Substitutions in a nanobody against a bacterial (p)ppGpp synthetase/hydrolase

The surface covered by this nanobody consisted of one face of a helix and the exposed edge of the neighbouring β-sheet, bordered by charged residues. It belonged to a segment of the bifunctional (p)ppGpp synthetase/guanosine-3',5'-bis(diphosphate) 3'-pyrophosphohydrolase from Pseudomonadota. All structures and binding outcomes here were computer predictions, and none was measured.

Target sequence: VQWGEELNRRFDCRIRLLINNEKGILARVAAEIGESDGNITYVGMDEDDENMMTQLRFTIQVKDRVHLAHLIRNLRRVAGVNRVERERS

Starting nanobody: QVQLQESGGGVVGPGGSLRLACAFSGRTDDITQVAWFRQTPGEERDFVAAIFFRFDFTSYGDFVEGRFTITRDNAKNTVNLQMNFLKPEDTADYYCAAYESKVGGGEPPYWGQGTQVTVSS

The two are predicted to dock like this:
């Protein structure tokens, strides 16, 4: 499994989060991605007319699918994060 | 319409420093983040660094290893990449990309034309 790392390159993935609309949540989510060894290349945010929930979209560089799964699991534990999904690219 | 211009590239010896700049002009109010990428001939471009305007956050590619710093100069509509301890492996064309993230991500960025960095061995 560790033998013959393909290209020594990370791959891009997109994830979507549904988060509480509260101060500092974006910074906390971004920090968790970094702590989980993800490199954020893009962030998008959709404003909610009701200001109840915010949708975040990240493009991140990860090493493999296992790394992505761990990162998503970690994000789901962040306070204020209600849903985390991998987007099909 | 947004126009980007990179500058600051050049030739430097190993261990040297360069400061790249990405200046934006035109309709810049909607730009929410800027990233730098690099590319060597025949290879896919590599992510170097990103800065996000809505919050104080920066992100770096693995190969940066703490050697580069991305910063924003709001007064000049410029994003800078300070590159220290340069290695021959850093030789590449460097491009900045500016994003409008209002419309739900995945939107193609505006690209500059690139600035060449050459680190002699």
């Amino acid at each position: 499994v560790q033998w013959g790392e393909e290209l020594n390159r990370r791959f891009d993935c997109r994830i979507r989060l549904l988060i509480n609309n509260e101060k500092g949540i974006l910074a906390r989510v971004a920090a968790e991605i970094g702590e989980s060894d993800g490199n954020i290349t893009y962030v998008g945010m959709d404003e909610d007319d009701e200001n109840m929930m915010t949708q975040l979209r990240f493009t991140i560089q990860v090493k493999d699918r296992v790394h992505l799964a761990h990162l998503i699991r970690n994000l789901r534990r962040v306070a204020g994060v209600n849903r985390v999904e991998r987007e099909r690219s | 319409q947004v126009q980007l211009q990179e500058s600051g590239g050049g030739v430097v010896g190993p261990g040297g420093s360069l400061r790249l700049a990405c200046a934006f002009s035109g309709r810049t109010d909607d730009i929410t983040q800027v990233a730098w990428f690099r590319q060597t001939p025949g290879e896919e471009r590599d992510f170097v660094a990103a800065i996000f305007f809505r919050f104080d956050f920066t992100s770096y590619g693995d190969f940066v290893e703490g050697r580069f710093t991305i910063t924003r100069d709001n007064a000049k509509n410029t994003v800078n990449l300070q590159m220290n301890f340069l290695k021959p492996e850093d030789t590449a064309d460097y491009y900045c990309a500016a994003y409008e993230s209002k419309v739900g991500g995945g939107e193609p960025p505006y690209w500059g034309q690139g600035t060449q960095v050459t680190v002699s061995s």

Numbering ran sequentially along each chain, without an antibody scheme. On the target, the helix presented Leu26, Ala27 and Ala30, and the edge strand began at Asn39. Each variant was made from, and compared with, the best design so far, called the template. Substituted residues were always the nanobody's, and the residues they touched were the target's.

The first variant had tyrosine in place of Phe57, lysine in place of Gly104 and proline in place of Gly105. Phe57, in CDR2, had packed against target Ala30 and Ile40. In CDR3, Gly104 had grazed target Asp46 and Arg57, while Gly105 had no regular partner. The variant was predicted to bind far worse, and no reliable pose emerged. Glycine permits backbone angles that other residues resist, so losing two may have distorted the loop.

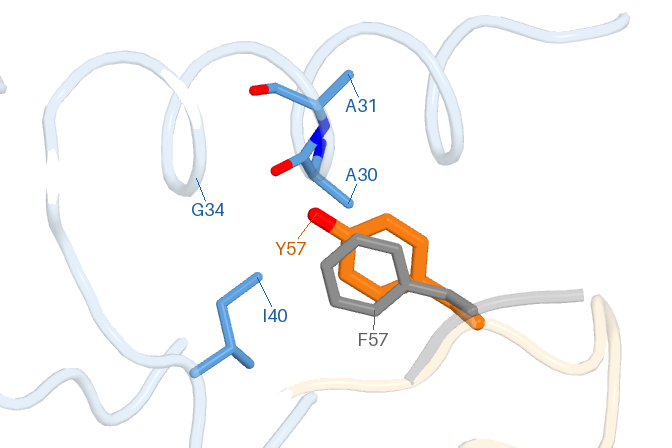
Tyrosine (orange) in place of Phe57 (gray), laid onto the template's pose near target Ala30 and Ile40 (blue). Only one of the repeated predictions is pictured each time, with dashes for its possible hydrogen bonds; the description keeps to bonds found in a majority of the models.

Next came histidine in place of Arg54, alanine in place of Ser59 and histidine in place of Tyr99. Arg54 had brushed target Met45, Ser59 had hydrogen-bonded to the Ile40 backbone, and Tyr99 had rested on Tyr42. Predicted affinity was much lower, with no dependable placement. Alanine lacks serine's hydroxyl, making the lost bond one plausible cause.

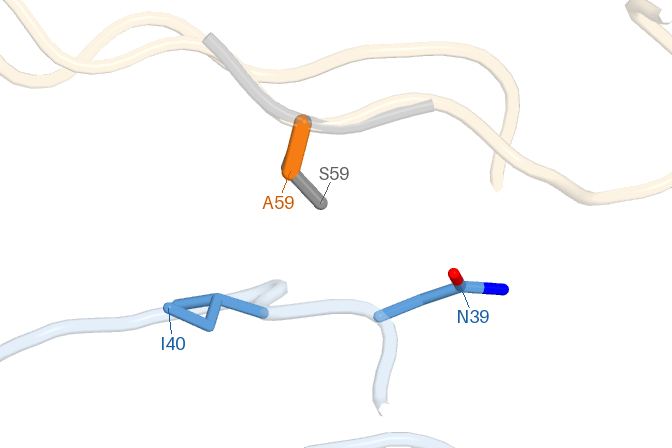
Alanine in place of Ser59, overlaid on the template's pose by target Asn39 and Ile40.

Another variant put methionine in place of Phe52 and valine in place of both Gly104 and Gly105. The glycines had contributed little contact, whereas Phe52, in CDR2, had lain across target Ile40, Thr41, Tyr42 and Val43. It was predicted to bind much worse and could not be docked with confidence. Flexible methionine may have been a poor match for a stretch covered by a flat ring.

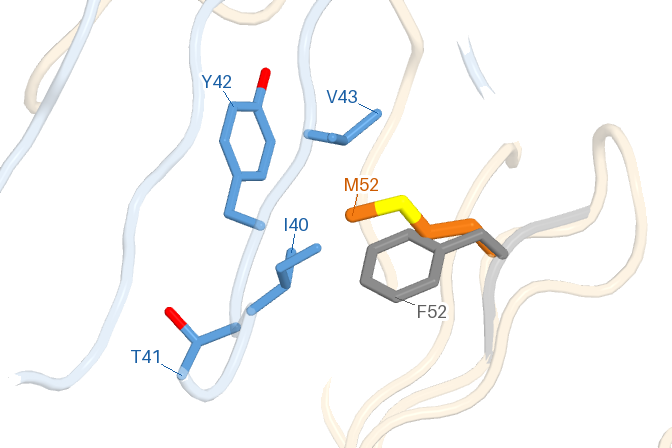
Methionine in place of Phe52, overlaid on the template's pose along target Ile40 to Val43.

Valine in place of Phe52 was combined with valine in place of Gln33 and arginine in place of Gly105. Gln33, in CDR1, had touched target Tyr42 and hydrogen-bonded to the Val43 backbone. Predicted affinity fell sharply, and the pose was uncertain. Valine could neither supply glutamine's bond nor match phenylalanine's reach, which probably weakened the hold on the strand.

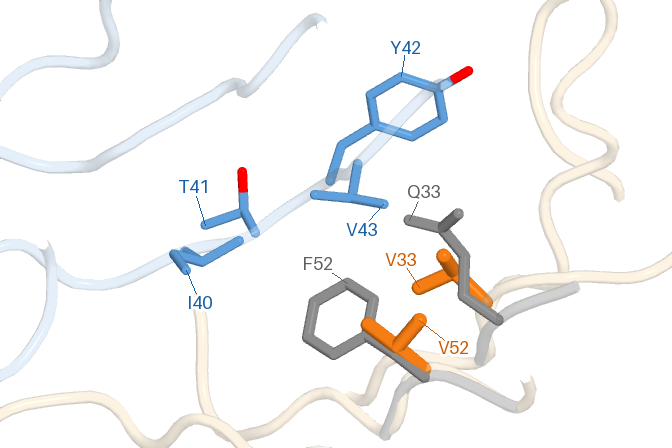
Valines in place of Phe52 and Gln33, overlaid on the template's pose beside target Ile40 to Val43.

The same two strand contacts then received histidine in place of Gln33 and tyrosine in place of Phe52, alongside aspartate in place of Gly106. This variant was predicted to bind far worse, without a trustworthy pose. Gly106 had had no stable partner, but its flexibility may have mattered, and tyrosine's hydroxyl may have lacked room against the strand.

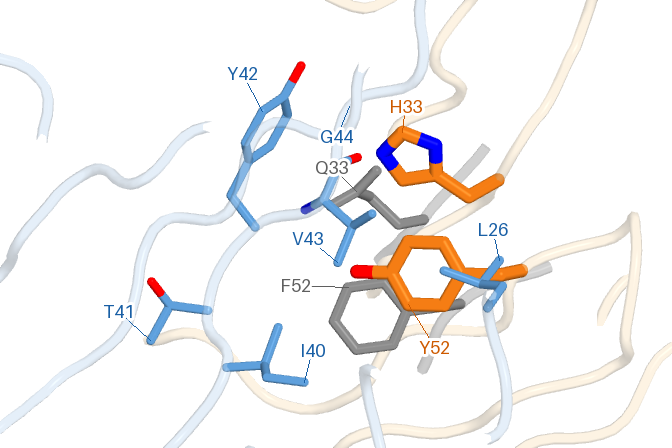
Tyrosine in place of Phe52 and histidine in place of Gln33, with target Ile40 to Gly44.

Tyrosine in place of Phe57, the residue on target Ala30 and Ile40, returned with serine in place of Gly105 and tyrosine in place of Pro108. Neither CDR3 residue had made lasting contact. The variant was predicted to bind better and became the template. Tyr57 kept its packing and added a hydrogen bond to the Ala30 backbone. Tyr108 bonded to the Thr41 backbone and packed against Tyr42, which Gln33 no longer packed against, while Ser105 skimmed Arg14. The tyrosines probably helped by pairing a hydrophobic ring with a hydroxyl that could reach exposed backbone. The first variant's loss therefore more likely arose in CDR3.

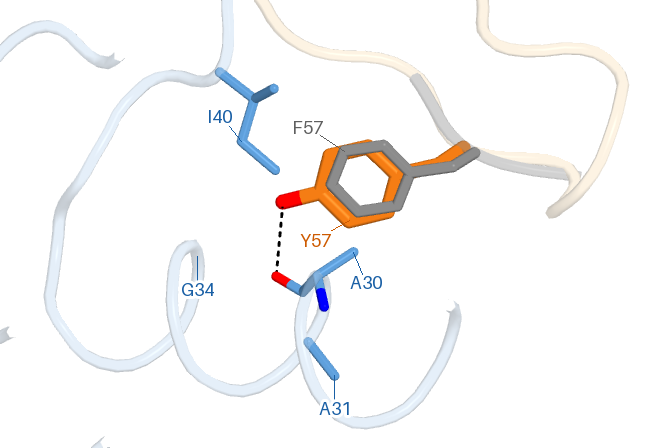
Tyrosine in place of Phe57, with target Ala30, Ala31, Gly34 and Ile40.

The following variant carried phenylalanine in place of Arg54, leucine in place of Phe55 and phenylalanine in place of Glu107. Phe55 had covered target Leu26, Ala27, Ala30 and Val43; Arg54 had lightly touched Met45, and Glu107 had done likewise with Arg14 and Tyr42. Its predicted affinity was far lower. Phe54 settled on Leu26 and Ala30, Leu55 kept only Ala27, and Phe107 leaned on Arg14. The new packing apparently could not make up for the loss of two charged side chains or the reduced contact at position 55.

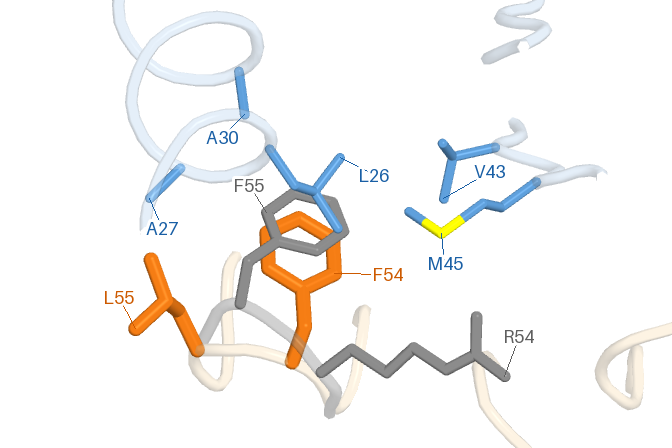
Leucine in place of Phe55 and phenylalanine in place of Arg54, with target Leu26, Ala27, Ala30 and Met45.

Arginine in place of Ser59 came with isoleucine in place of Gly104 and glutamine in place of Ser105. Ser59 had bonded to target Ile40, while Gly104 had brushed Tyr42 and Arg57, and Ser105 had brushed Arg14. The design was predicted to bind much worse, and its position was unresolved. Arginine may have been too long for a site so close to the target's backbone.

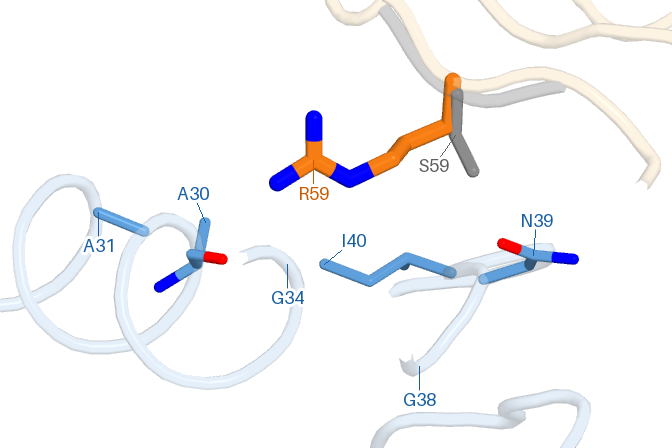
Arginine in place of Ser59, overlaid on the template's pose near target Ala30, Asn39 and Ile40.

Isoleucine in place of Gly104 was also tried with leucine in place of the strand-covering Phe52 and aspartate in place of Gly106, whose backbone now hydrogen-bonded to target Tyr42. Predicted affinity dropped steeply, leaving no credible pose. Either the missing ring or a less pliable CDR3 could have been responsible.

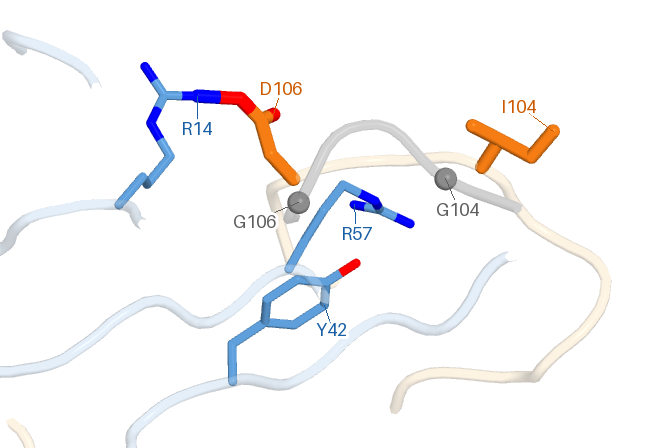
Aspartate in place of Gly106 and isoleucine in place of Gly104, with target Arg14, Tyr42 and Arg57.

Leucine in place of Phe52 next accompanied threonine in place of Ser105 and leucine in place of Tyr108. Ser105 had been peripheral, but both rings had touched target Thr41 and Tyr42. The model predicted far worse binding and offered no firm pose. Removing two aromatics and a hydrogen bond from the same patch was the likely cost.

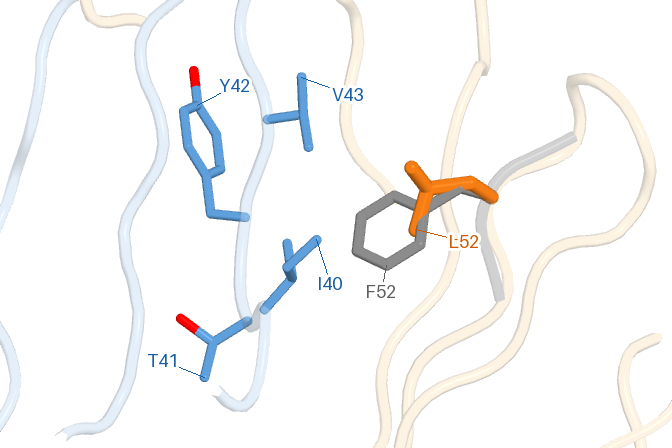
Leucine in place of Phe52, overlaid on the template's pose along target Ile40 to Val43.

A further variant had isoleucine in place of Phe55, alanine in place of Tyr99 and aspartate in place of Glu107. Phe55 had covered the target's helix and Val43, Tyr99 had packed against Tyr42, and Glu107 had only grazed Arg14 and Tyr42. Predicted affinity was higher, and this became the template. Ile55 retained Leu26 and Ala27, Ala99 hardly reached Tyr42, and Asp107 formed a salt bridge with Arg14. Nanobody Gln33 regained Tyr42, while the backbones of Ser101 and Val103 bonded to target Met45 and Tyr42, respectively. The smaller side chains may have let CDR3 settle closer, though their individual contributions could not be separated.

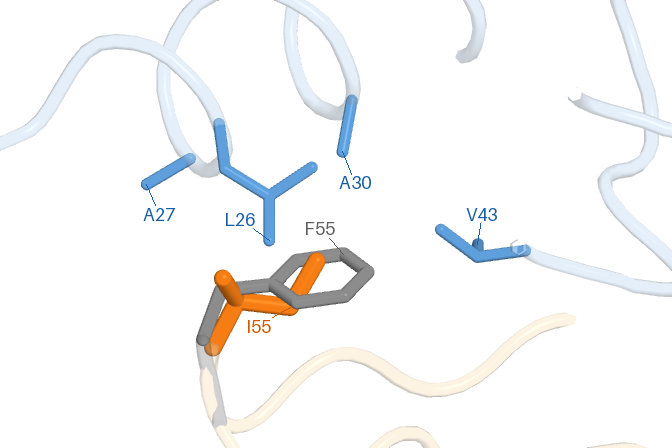
Isoleucine in place of Phe55, with target Leu26, Ala27, Ala30 and Val43.

Tyrosine in place of Phe52 was then joined by aspartate in place of Ser105 and phenylalanine in place of Tyr108. Both old rings had lain on the target's edge strand, and Ser105 had skimmed Arg14, Tyr42 and Arg57. The variant was predicted to bind far worse, with no convincing pose. Hydroxyl placement may have mattered, since one was added against the strand and the one that bonded Thr41 was removed.

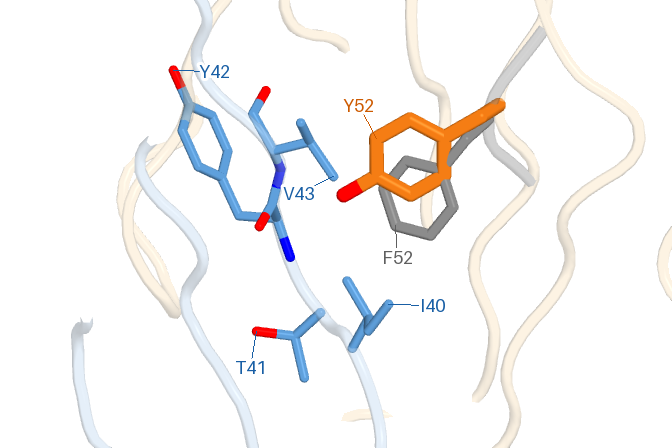
Tyrosine in place of Phe52, overlaid on the template's pose along target Ile40 to Val43.

Within CDR3, one variant put isoleucine in place of Ala99, methionine in place of Val103 and tyrosine in place of Gly106. Ala99 had scarcely touched target Tyr42, while the backbones of Val103 and Gly106 had bonded to Tyr42 and Thr59, respectively. It was predicted to bind worse. Ile99 packed against Tyr42, Met103 brushed Gly44 and Met45, and Tyr106 lay on Arg14, Arg57, Phe58 and Glu87, hydrogen-bonding to Glu87. However, the backbone bonds of nanobody residues 101, 103 and 106 disappeared, as did some packing by Gln33 and Phe52. The added bulk seemed to have displaced the loop.

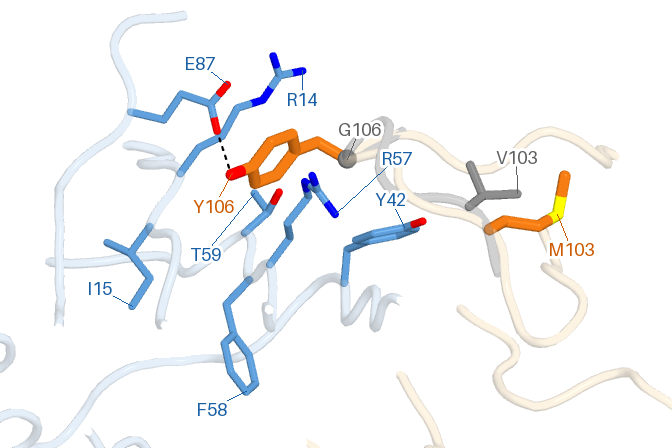
Tyrosine in place of Gly106 and methionine in place of Val103, with target Arg14, Tyr42, Arg57 and Glu87.

Tryptophan in place of Tyr57 was tested with arginine in place of Ser101 and isoleucine in place of Tyr108. The old residues had, respectively, packed against target Ala30 and Ile40, bonded backbone to backbone with Met45, and held Thr41 and Tyr42. Predicted affinity was much lower, and no pose was reliable. Tryptophan may have crowded the helix, and isoleucine could not reproduce Tyr108's hydrogen bond.

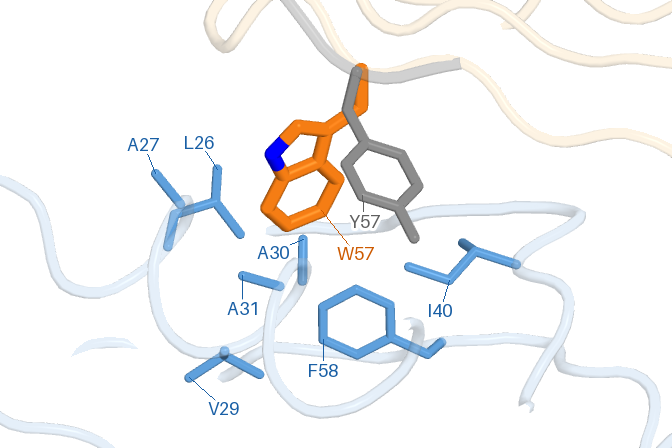
Tryptophan in place of Tyr57, overlaid on the template's pose near target Leu26, Ala30 and Ile40.

Another set comprised leucine in place of both Tyr57 and Ser59, and lysine in place of Asp107. The first two had shared target Ile40, and Asp107 had paired with Arg14. This design was predicted to bind far worse. The nanobody shifted, bringing both leucines onto Leu26 and Leu59 onto Ala30 too. Its framework Phe47 moved from target Thr41 and Gln61 to Ile40, and Lys107 merely grazed Tyr42. Losing the serine's bond and placing a positive charge near Arg14 probably both disfavored the original pose.

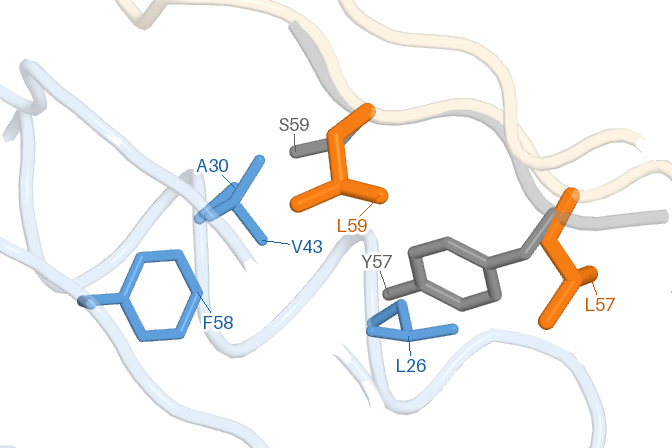
Leucines in place of Ser59 and Tyr57, with target Leu26, Ala30, Val43 and Phe58 and the template laid onto the variant's pose.

Leucine in place of Arg54 was combined with arginine in place of Ser59 and valine in place of Tyr108. In this template, Arg54 had packed against target Met45 and formed a salt bridge with Glu47, while the other two had bonded to the strand's backbone. Predicted affinity was far lower, with the placement left in doubt. Three polar anchors had been removed together, which plausibly explained the loss.

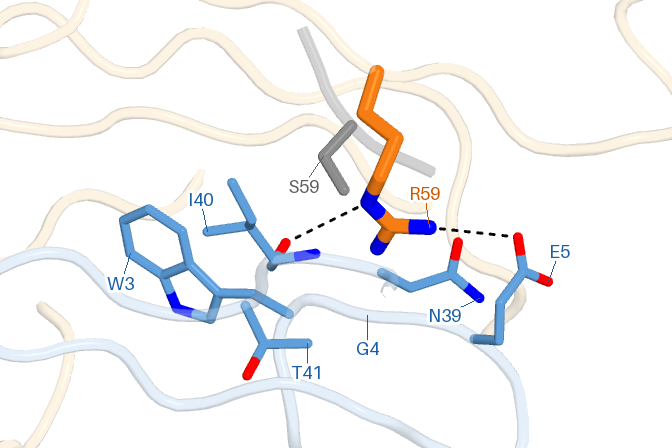
Arginine in place of Ser59, with target Trp3, Glu5, Asn39 and Ile40.

Valine in place of Ser59 came with glutamate in place of Asp107 and tryptophan in place of Tyr108. Their predecessors had bonded to target Ile40, Arg14 and Thr41, respectively. The variant was predicted to bind much worse and found no secure pose. Earlier templates had accommodated Glu107, so suspicion fell more on the two lost hydroxyls.

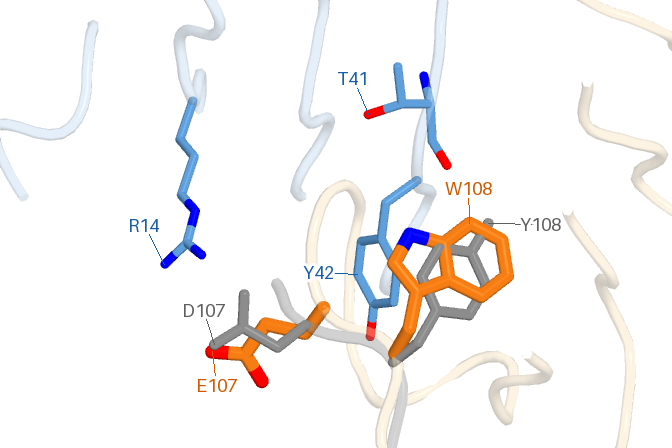
Tryptophan in place of Tyr108 and glutamate in place of Asp107, overlaid on the template's pose by target Arg14, Thr41 and Tyr42.

Within CDR2, a variant put leucine in place of Phe52, Tyr57 and Ser59, all of which had touched target Ile40. Its predicted affinity was far lower. The nanobody slid, with Leu52 on Val43 and Met45, Leu57 on Leu26, and Leu59 on Leu26, Ala30, Val43 and Phe58. Nanobody Gln33 traded its bond to target Val43 for one to Met45. Hydrophobic contact alone apparently could not preserve the alignment along the strand.

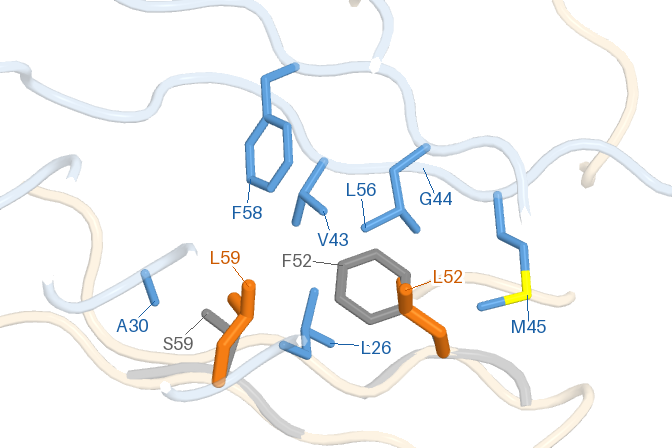
Leucines in place of Phe52 and Ser59, with target Leu26, Ala30, Val43 and Met45 and the template laid onto the variant's pose.

The best design overall was the template carrying Ile55, Tyr57, Ala99, Ser105, Asp107 and Tyr108. It was predicted to bind far better than the starting nanobody, with a confidently modelled interface.

Final nanobody: QVQLQESGGGVVGPGGSLRLACAFSGRTDDITQVAWFRQTPGEERDFVAAIFFRIDYTSYGDFVEGRFTITRDNAKNTVNLQMNFLKPEDTADYYCAAAESKVGSGDYPYWGQGTQVTVSS

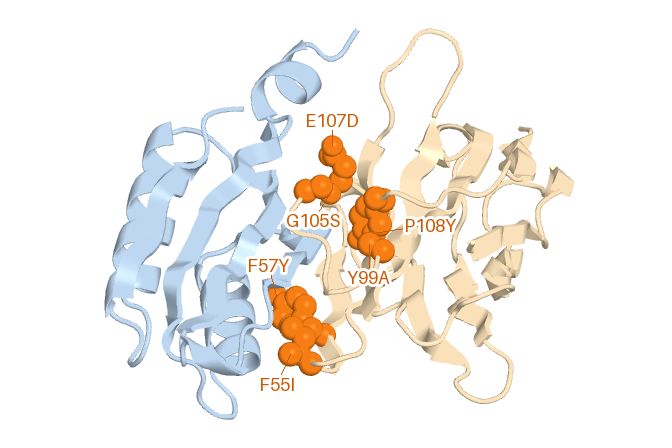
The final complex, with the target pale blue, the nanobody pale orange and the substituted side chains as orange spheres.

The predictions favored a binder that covered the target's edge strand while satisfying its exposed backbone. Nanobody Phe52 supplied the central ring, and Gln33, Ser59 and Tyr108 bonded to target Val43, Ile40 and Thr41, respectively. Against the helix, hydrophobic Ile55 and aromatic Tyr57 suited the surface. At the rim, the favored charges were complementary: nanobody Asp107 with target Arg14, Arg54 with Glu47, and framework Asp46 and Asp62 with Arg9 and Arg10. In CDR3, the predictions favored a small residue at 99 and glycines at 104 and 106, whose backbones bonded to target Arg57 and Thr59.

The changes to avoid were replacing Phe52, Ser59 or Tyr108, adding bulk at those glycines, and trading polar anchors for hydrophobic contact. Because substitutions always came in groups, these preferences remained inferences from recurring patterns in the predictions.